# Side-chain preferences of an antibody against a Pandoraea DUF4936 protein

The target is a DUF4936 domain-containing protein from *Pandoraea*, or possibly a single domain of it. The binder, an antibody Fv, is modelled against a largely helical site that mixes alanine and leucine with glutamine and arginine.

Target sequence: MAAMHCYVYYRVAGAQASAARALVDALFQRMAAGSSATPRLQIRCDPVTGEHDGATSDATWMELYPDVSPGFVEQLEQQAAQLGLTQLLEGGRHVECFCDAPPCA

Starting design: VH: QVQLVQSGGGVVQPGRSLKLSCLASGYSILDYVSNWVKQRPGRGLEWIGRIYNAVGLPHYNQDFKDRFTISRDKSKNTLYLQMNSLRPEDTAVYYCARQYDNDLEDWGQGTLVTVSS VL: DIQMTQSPSTLSASVGDRVTITCKASENINNQLSWYQQKPGKAPKLLIYGASSLQTGVPSRFSGSGSGTDFTLTISSLQPDDFATYYCGQSKRLDLTFGQGTKVEVK

Computed backbone of the complex, before any changes:
């Protein structure tokens, strides 16, 4: 079975960044149990300067979950909702999962 | 069975403090967000605040932030509402509630607090 | 804060009646509206979430509709157990706010 990698992205208001970060760290700890791969948090940055938006504006965050099993996303989003992360964000959490080409076809 | 059993209410004089308790059973409070809601006699519902239990982070309605503190004790699976500098208008039933996503799904039975001279 | 206004404040009805309660938000809350039922001496109970989704264990005679600023709770055929006060609540903002309540009482 080809490895599956899932990416979760959303907008975070500057005023909520500290709370959102704490909740993402808690989410990673809960999802890391029984996982061999370490999830990562990234923030959109300017490809020219390498800088990302600060506390005065909204930022785009990306959660990376490498090498996950089918059913992972359902459990992930349940945990995010339970911890309060989903409610904290004004927009939705957008989820996309990818497998290595061509084994998925 | 999810249960929220409240205690700690009573009659107190203005200016005093009171700490309300909410004991959860059937789940770990660390897995969910908890809220406190006020209801004055014959009145509607007023949200006091919440606590993101996994990280111990509270968020308050500004009307209560200066006098009320939300906390939890994870070893006792218990939520607390500390109320200071109580006023007659704080006379109300106080509810704790378990939040899932955006909604208050499970509620305690309520605790009456009466503030009178 | 987002102000929630319910209408009517009190409603007299008979068993079997179709009951409609409305809730208006002071700004767009998308579908982030919930309905709660409260009987005397008891805590509120969640009925509807996401404006129209029925909570587990709630009878199918309850339904919710609307989006944006105007929302409706409908009881298709009122039962004796439905005489209670109903509250709408919004969660679009982090600070939750509730409507003032609608008391449904025996005609």

Residues are numbered sequentially along each chain. All structures and effects on binding described here are computed rather than measured.

In the starting model, heavy-chain CDR-H1 meets target Arg30 and Gln82, while CDR-H2 covers target Ala19, Ala22 and Leu23. CDR-H3 lies against target Ala81 and Gln82, and joins CDR-H2 and light-chain CDR-L3 around target Gln87.

## Around target Gln87 and Gln82

Heavy-chain Gln99Thr shortens a CDR-H3 residue that only brushes target Gln87. The substitution is predicted to be harmful. Threonine makes no consistent contact, and although light-chain Leu94 gains contact with target Glu90, neighbouring residues lose interactions with target Gln82 and Gln87. The longer glutamine may help position the surrounding loops.

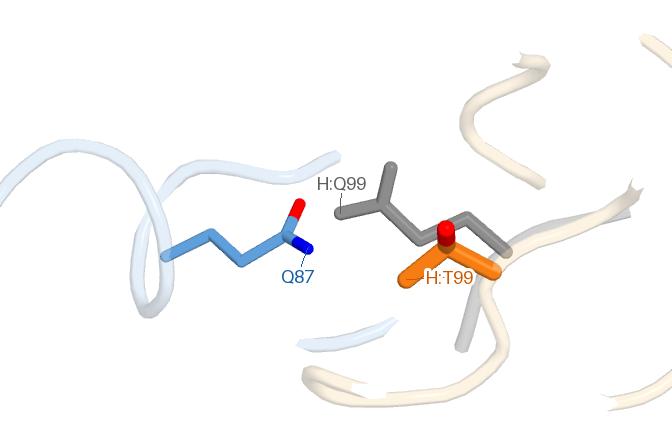
Heavy-chain Gln99Thr beside target Gln87, with the old side chain in gray, the new one in orange and the target in blue. These views use one predicted model apiece and draw its polar contacts as dashes; the description keeps to bonds found in a majority of the models.

In CDR-H2, heavy-chain Arg50His replaces another residue at the edge of target Gln87. This variant is predicted to be very harmful. Histidine still grazes that glutamine, and light-chain Leu94 loses its packing against target Gln16, but such modest changes do not explain so large an effect.

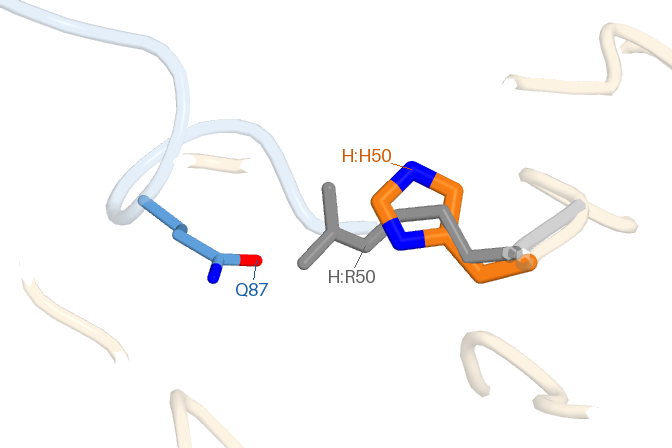
Heavy-chain Arg50His with target Gln87.

Light-chain Leu94Lys puts a charge where leucine rests against target Gln16, Gln87 and Leu88. The predicted effect is harmful. Lysine only skims the glutamines and leaves the target leucine, suggesting that a branched hydrocarbon fits this surface better than a flexible, charged chain.

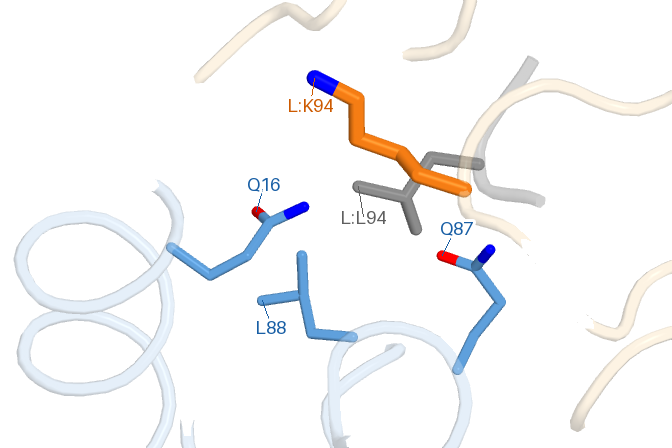
Light-chain Leu94Lys with target Gln16, Gln87 and Leu88.

Heavy-chain Tyr32Ile removes a CDR-H1 side chain that both lies against target Gln82 and hydrogen-bonds to it. The change is predicted to be strongly harmful. Isoleucine scarcely reaches the glutamine, and heavy-chain Asp31 loses its backbone hydrogen bond there and its salt bridge to target Arg30. A new salt bridge between light-chain Arg93 and target Glu90 does not compensate. The tyrosine probably steadies this whole stretch of loop.

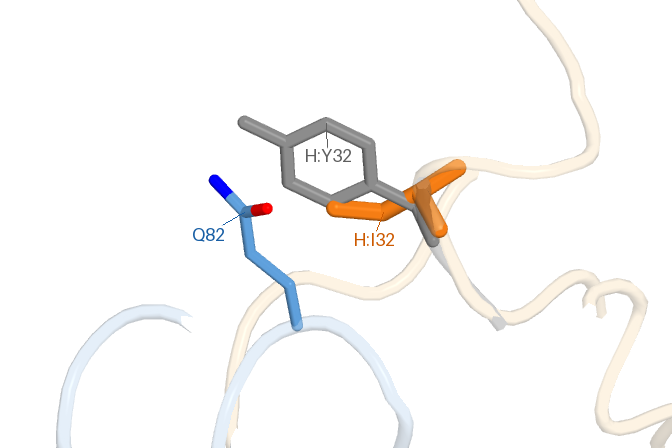
Heavy-chain Tyr32Ile with target Gln82.

Light-chain Ser91His enlarges a residue in marginal contact with target Gln87. It is predicted to be harmless but brings no gain, so serine stays. Histidine finds no stable partner, while heavy-chain Tyr100 and Asn102 lose packing against target Gln82 and Gln87, respectively. Those particular contacts appear dispensable here.

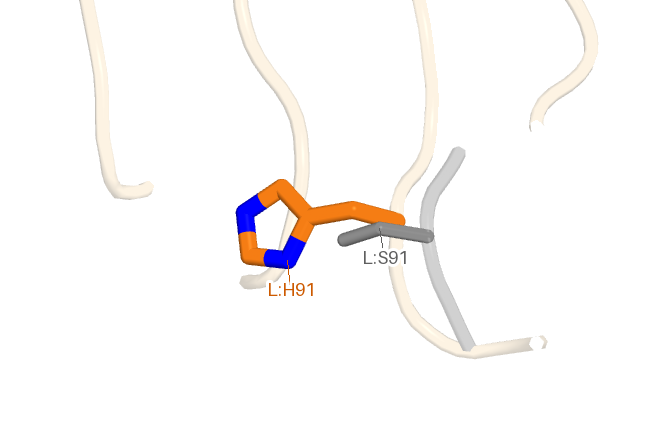
Light-chain Ser91His, with no target residue near enough to be drawn.

## CDR-H2 and the helical face

Still on the starting design, heavy-chain Ala54Gly deletes a methyl group that lightly touches target Ala26, Arg30 and Leu83. The deletion is predicted to be very harmful. The antibody can no longer be placed reliably on the target. Glycine may make the loop too flexible, or leave a small space unfilled.

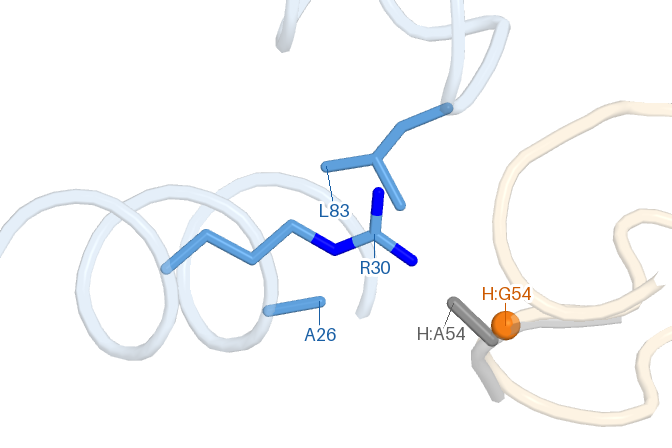
Heavy-chain Ala54Gly with target Ala26, Arg30 and Leu83.

Heavy-chain Tyr52Leu replaces a residue that covers target Leu23 and Gly84 and hydrogen-bonds to target Gln87. A severely harmful effect is predicted. With no dependable model of the complex, new contacts cannot be assigned, but hydrophobicity alone seems unable to replace the flat ring and its hydroxyl.

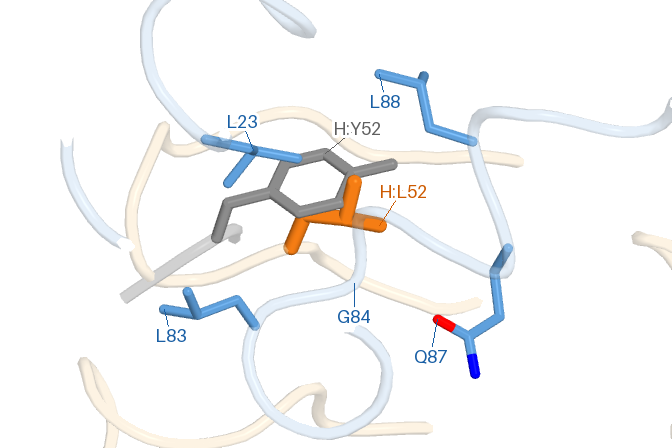
Heavy-chain Tyr52Leu with target Leu23, Leu83, Gly84, Gln87 and Leu88.

Heavy-chain Ala54Tyr introduces a large ring where alanine just reaches target Ala26, Arg30 and Leu83. This is predicted to be highly harmful. Tyrosine does pack against target Ala26 and Leu83 and hydrogen-bond to target Gln29, so the contacts do not explain the result. Taken with the glycine variant, it suggests a position suited to a small side chain that still restrains the backbone.

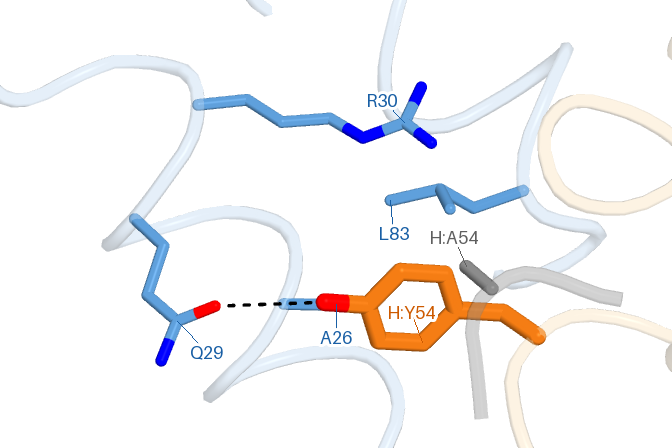
Heavy-chain Ala54Tyr with target Ala26, Gln29, Arg30 and Leu83.

Heavy-chain Arg50Ile exchanges the arginine bordering target Gln87 for a shorter, nonpolar residue. The exchange is predicted to be very harmful, and no convincing binding orientation emerges. Since histidine also fares badly, arginine's length or charge probably matters more than its slight contact implies.

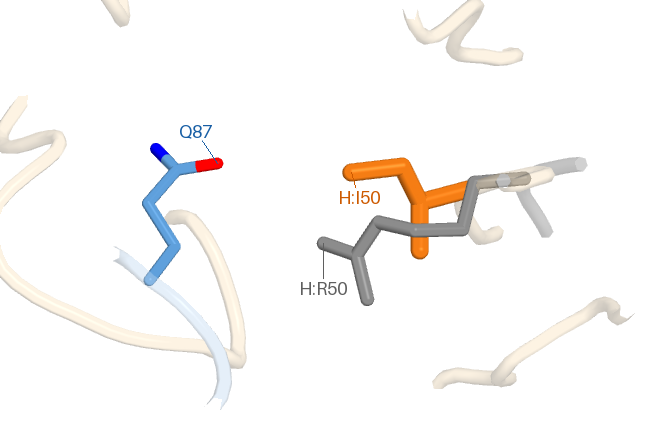
Heavy-chain Arg50Ile with target Gln87.

Heavy-chain Tyr52Glu places an acid where tyrosine engages target Leu23, Gly84 and Gln87. It is predicted to be strongly harmful, leaving the arrangement of the complex uncertain. Burying a carboxylate against this largely nonpolar patch is likely to be costly, and glutamate, like leucine, lacks the aromatic ring.

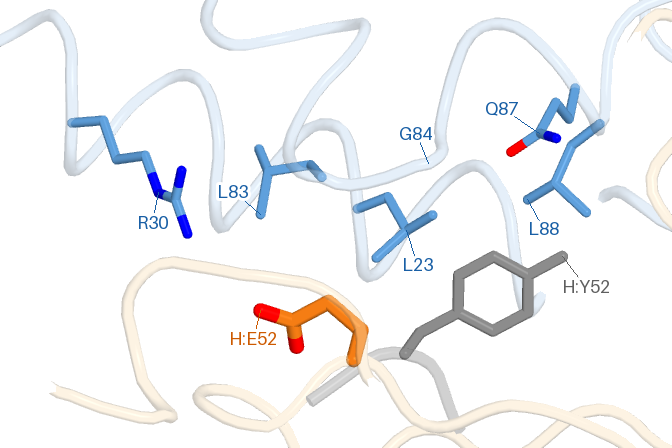
Heavy-chain Tyr52Glu with target Leu23, Arg30, Leu83, Gly84, Gln87 and Leu88.

## The light-chain rim and the patch at target Leu23

Light-chain Arg93Ala trims a CDR-L3 residue that grazes target Gln87. The truncation is predicted to be harmless, without benefit, and is not retained. Alanine keeps the same faint contact, so the long, charged side chain seems to contribute little.

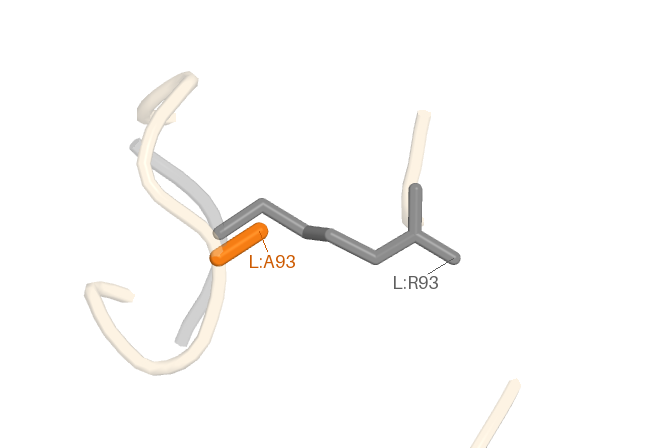
Light-chain Arg93Ala, with no target residue close enough to be shown.

Heavy-chain Val55Ile adds one carbon to a CDR-H2 side chain seated on target Ala22 and Leu23. This substitution is predicted to be helpful, and the variant becomes the best design so far. Isoleucine keeps the same partners. Elsewhere, heavy-chain Tyr52 gains packing against target Leu88 and heavy-chain Asp101 hydrogen-bonds to target Thr86, while heavy-chain Asn102 and light-chain Leu94 ease away from target Gln87 and Gln16, respectively. The extra bulk may fill the nonpolar patch better and subtly reseat the antibody.

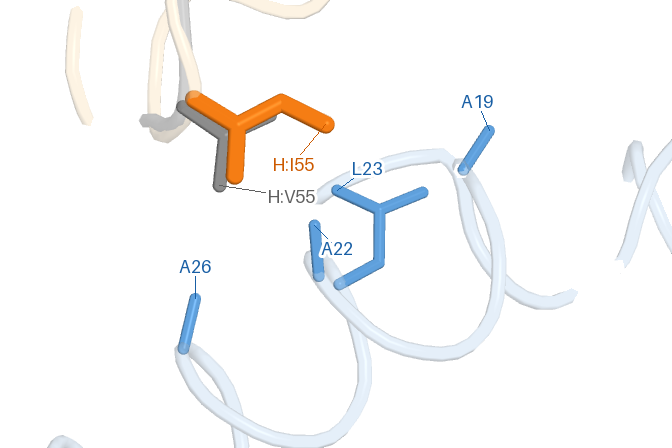
Heavy-chain Val55Ile with target Ala19, Ala22, Leu23 and Ala26.

On this new background, light-chain Asn30Arg lengthens a CDR-L1 residue with no persistent target contact. The predicted effect is neutral, and asparagine is kept. Arginine just reaches target Gly91, while heavy-chain Tyr52 loses its hydrogen bond to target Gln87. The position may be too peripheral to offer much.

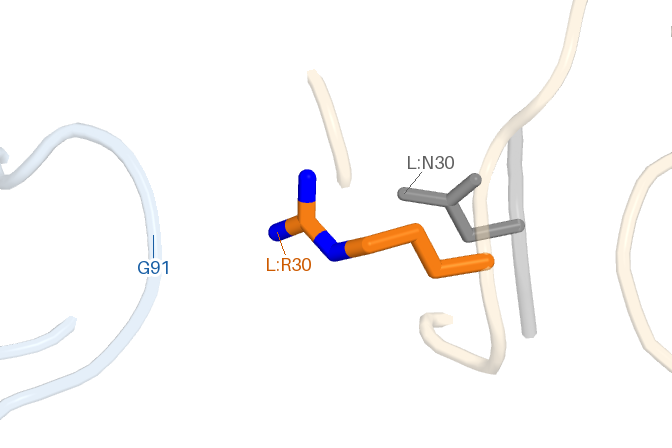
Light-chain Asn30Arg with target Gly91.

## The CDR-H1 and CDR-H3 flanks

Heavy-chain Leu30Ile alters a residue whose backbone hydrogen-bonds to target Arg30. Compared with the best design so far, it is predicted to be harmless but no better, and leucine remains. The bond persists, as might be expected of an interaction that does not use the side chain.

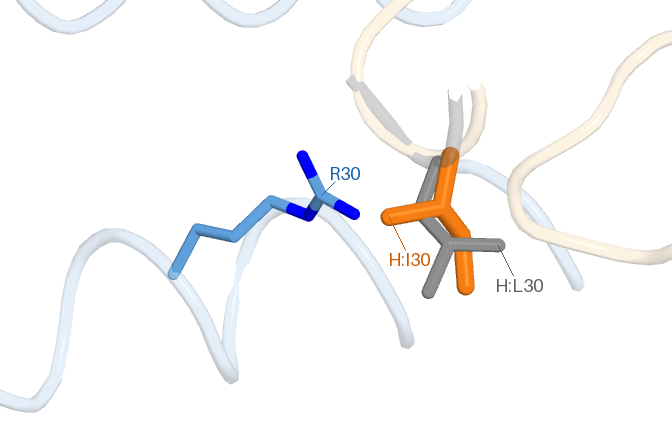
Heavy-chain Leu30Ile with target Arg30.

Heavy-chain Asn102Arg extends a CDR-H3 residue that now only brushes target Gln87. The change is predicted to be helpful and is carried forward. Arginine lies against that glutamine, although heavy-chain Asp101 loses its packing against target Ala81. The longer side chain plausibly spans a gap that asparagine leaves open.

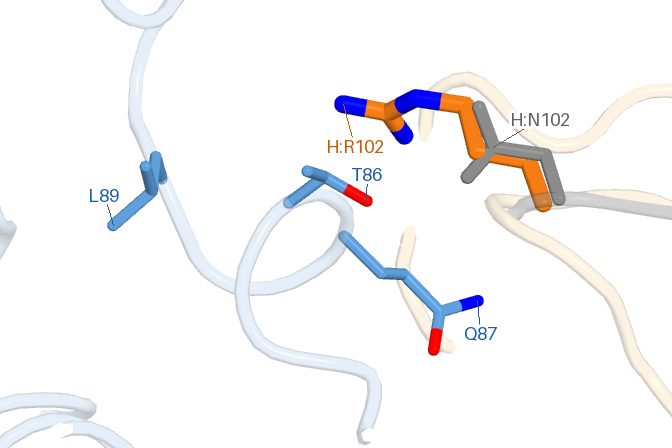
Heavy-chain Asn102Arg with target Thr86, Gln87 and Leu89.

## The interface as a whole

The best design overall carries heavy-chain Val55Ile + Asn102Arg. Its interface is modelled with confidence, and it is predicted to bind better than the starting design.

Final design: VH: QVQLVQSGGGVVQPGRSLKLSCLASGYSILDYVSNWVKQRPGRGLEWIGRIYNAIGLPHYNQDFKDRFTISRDKSKNTLYLQMNSLRPEDTAVYYCARQYDRDLEDWGQGTLVTVSS VL: DIQMTQSPSTLSASVGDRVTITCKASENINNQLSWYQQKPGKAPKLLIYGASSLQTGVPSRFSGSGSGTDFTLTISSLQPDDFATYYCGQSKRLDLTFGQGTKVEVK

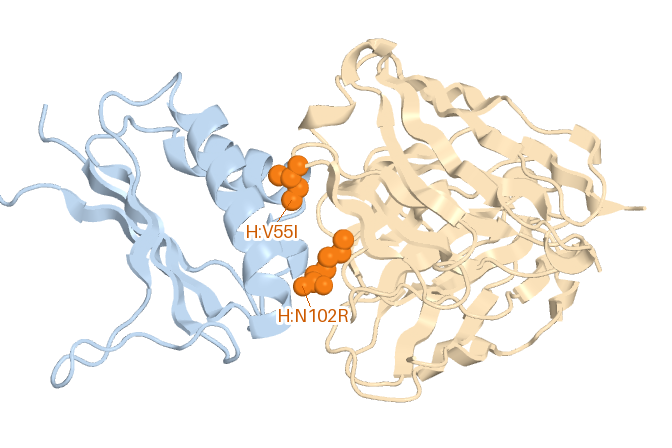
The final complex, with the target in pale blue, the binder in pale orange and the side chains of heavy-chain Val55Ile + Asn102Arg as orange spheres.

In this model, target Gln87 is a hub, hydrogen-bonded by heavy-chain Arg50, Tyr52 and Gln99 and flanked by heavy-chain Arg102 and light-chain Leu94. Target Gln82 is held by heavy-chain Asp31, Tyr32, Val33 and Tyr100. The salt bridge from heavy-chain Asp31 to target Arg30 remains, though no variant tests it directly.

The predictions favor long polar side chains around target Gln87, specifically arginine at heavy-chain 50 and 102 and glutamine at 99. They also favor tyrosines at heavy-chain 32 and 52, which combine packing with hydrogen bonding. For the nonpolar contacts, they prefer alanine at heavy-chain 54, isoleucine at heavy-chain 55 and leucine at light-chain 94. Heavy-chain 30 and light-chain 30, 91 and 93 tolerate the substitutions tried. The changes they discourage are removing either tyrosine ring, placing lysine at light-chain 94, stripping or greatly enlarging heavy-chain Ala54, and shortening heavy-chain Arg50 or Gln99, however slight their starting contacts appear.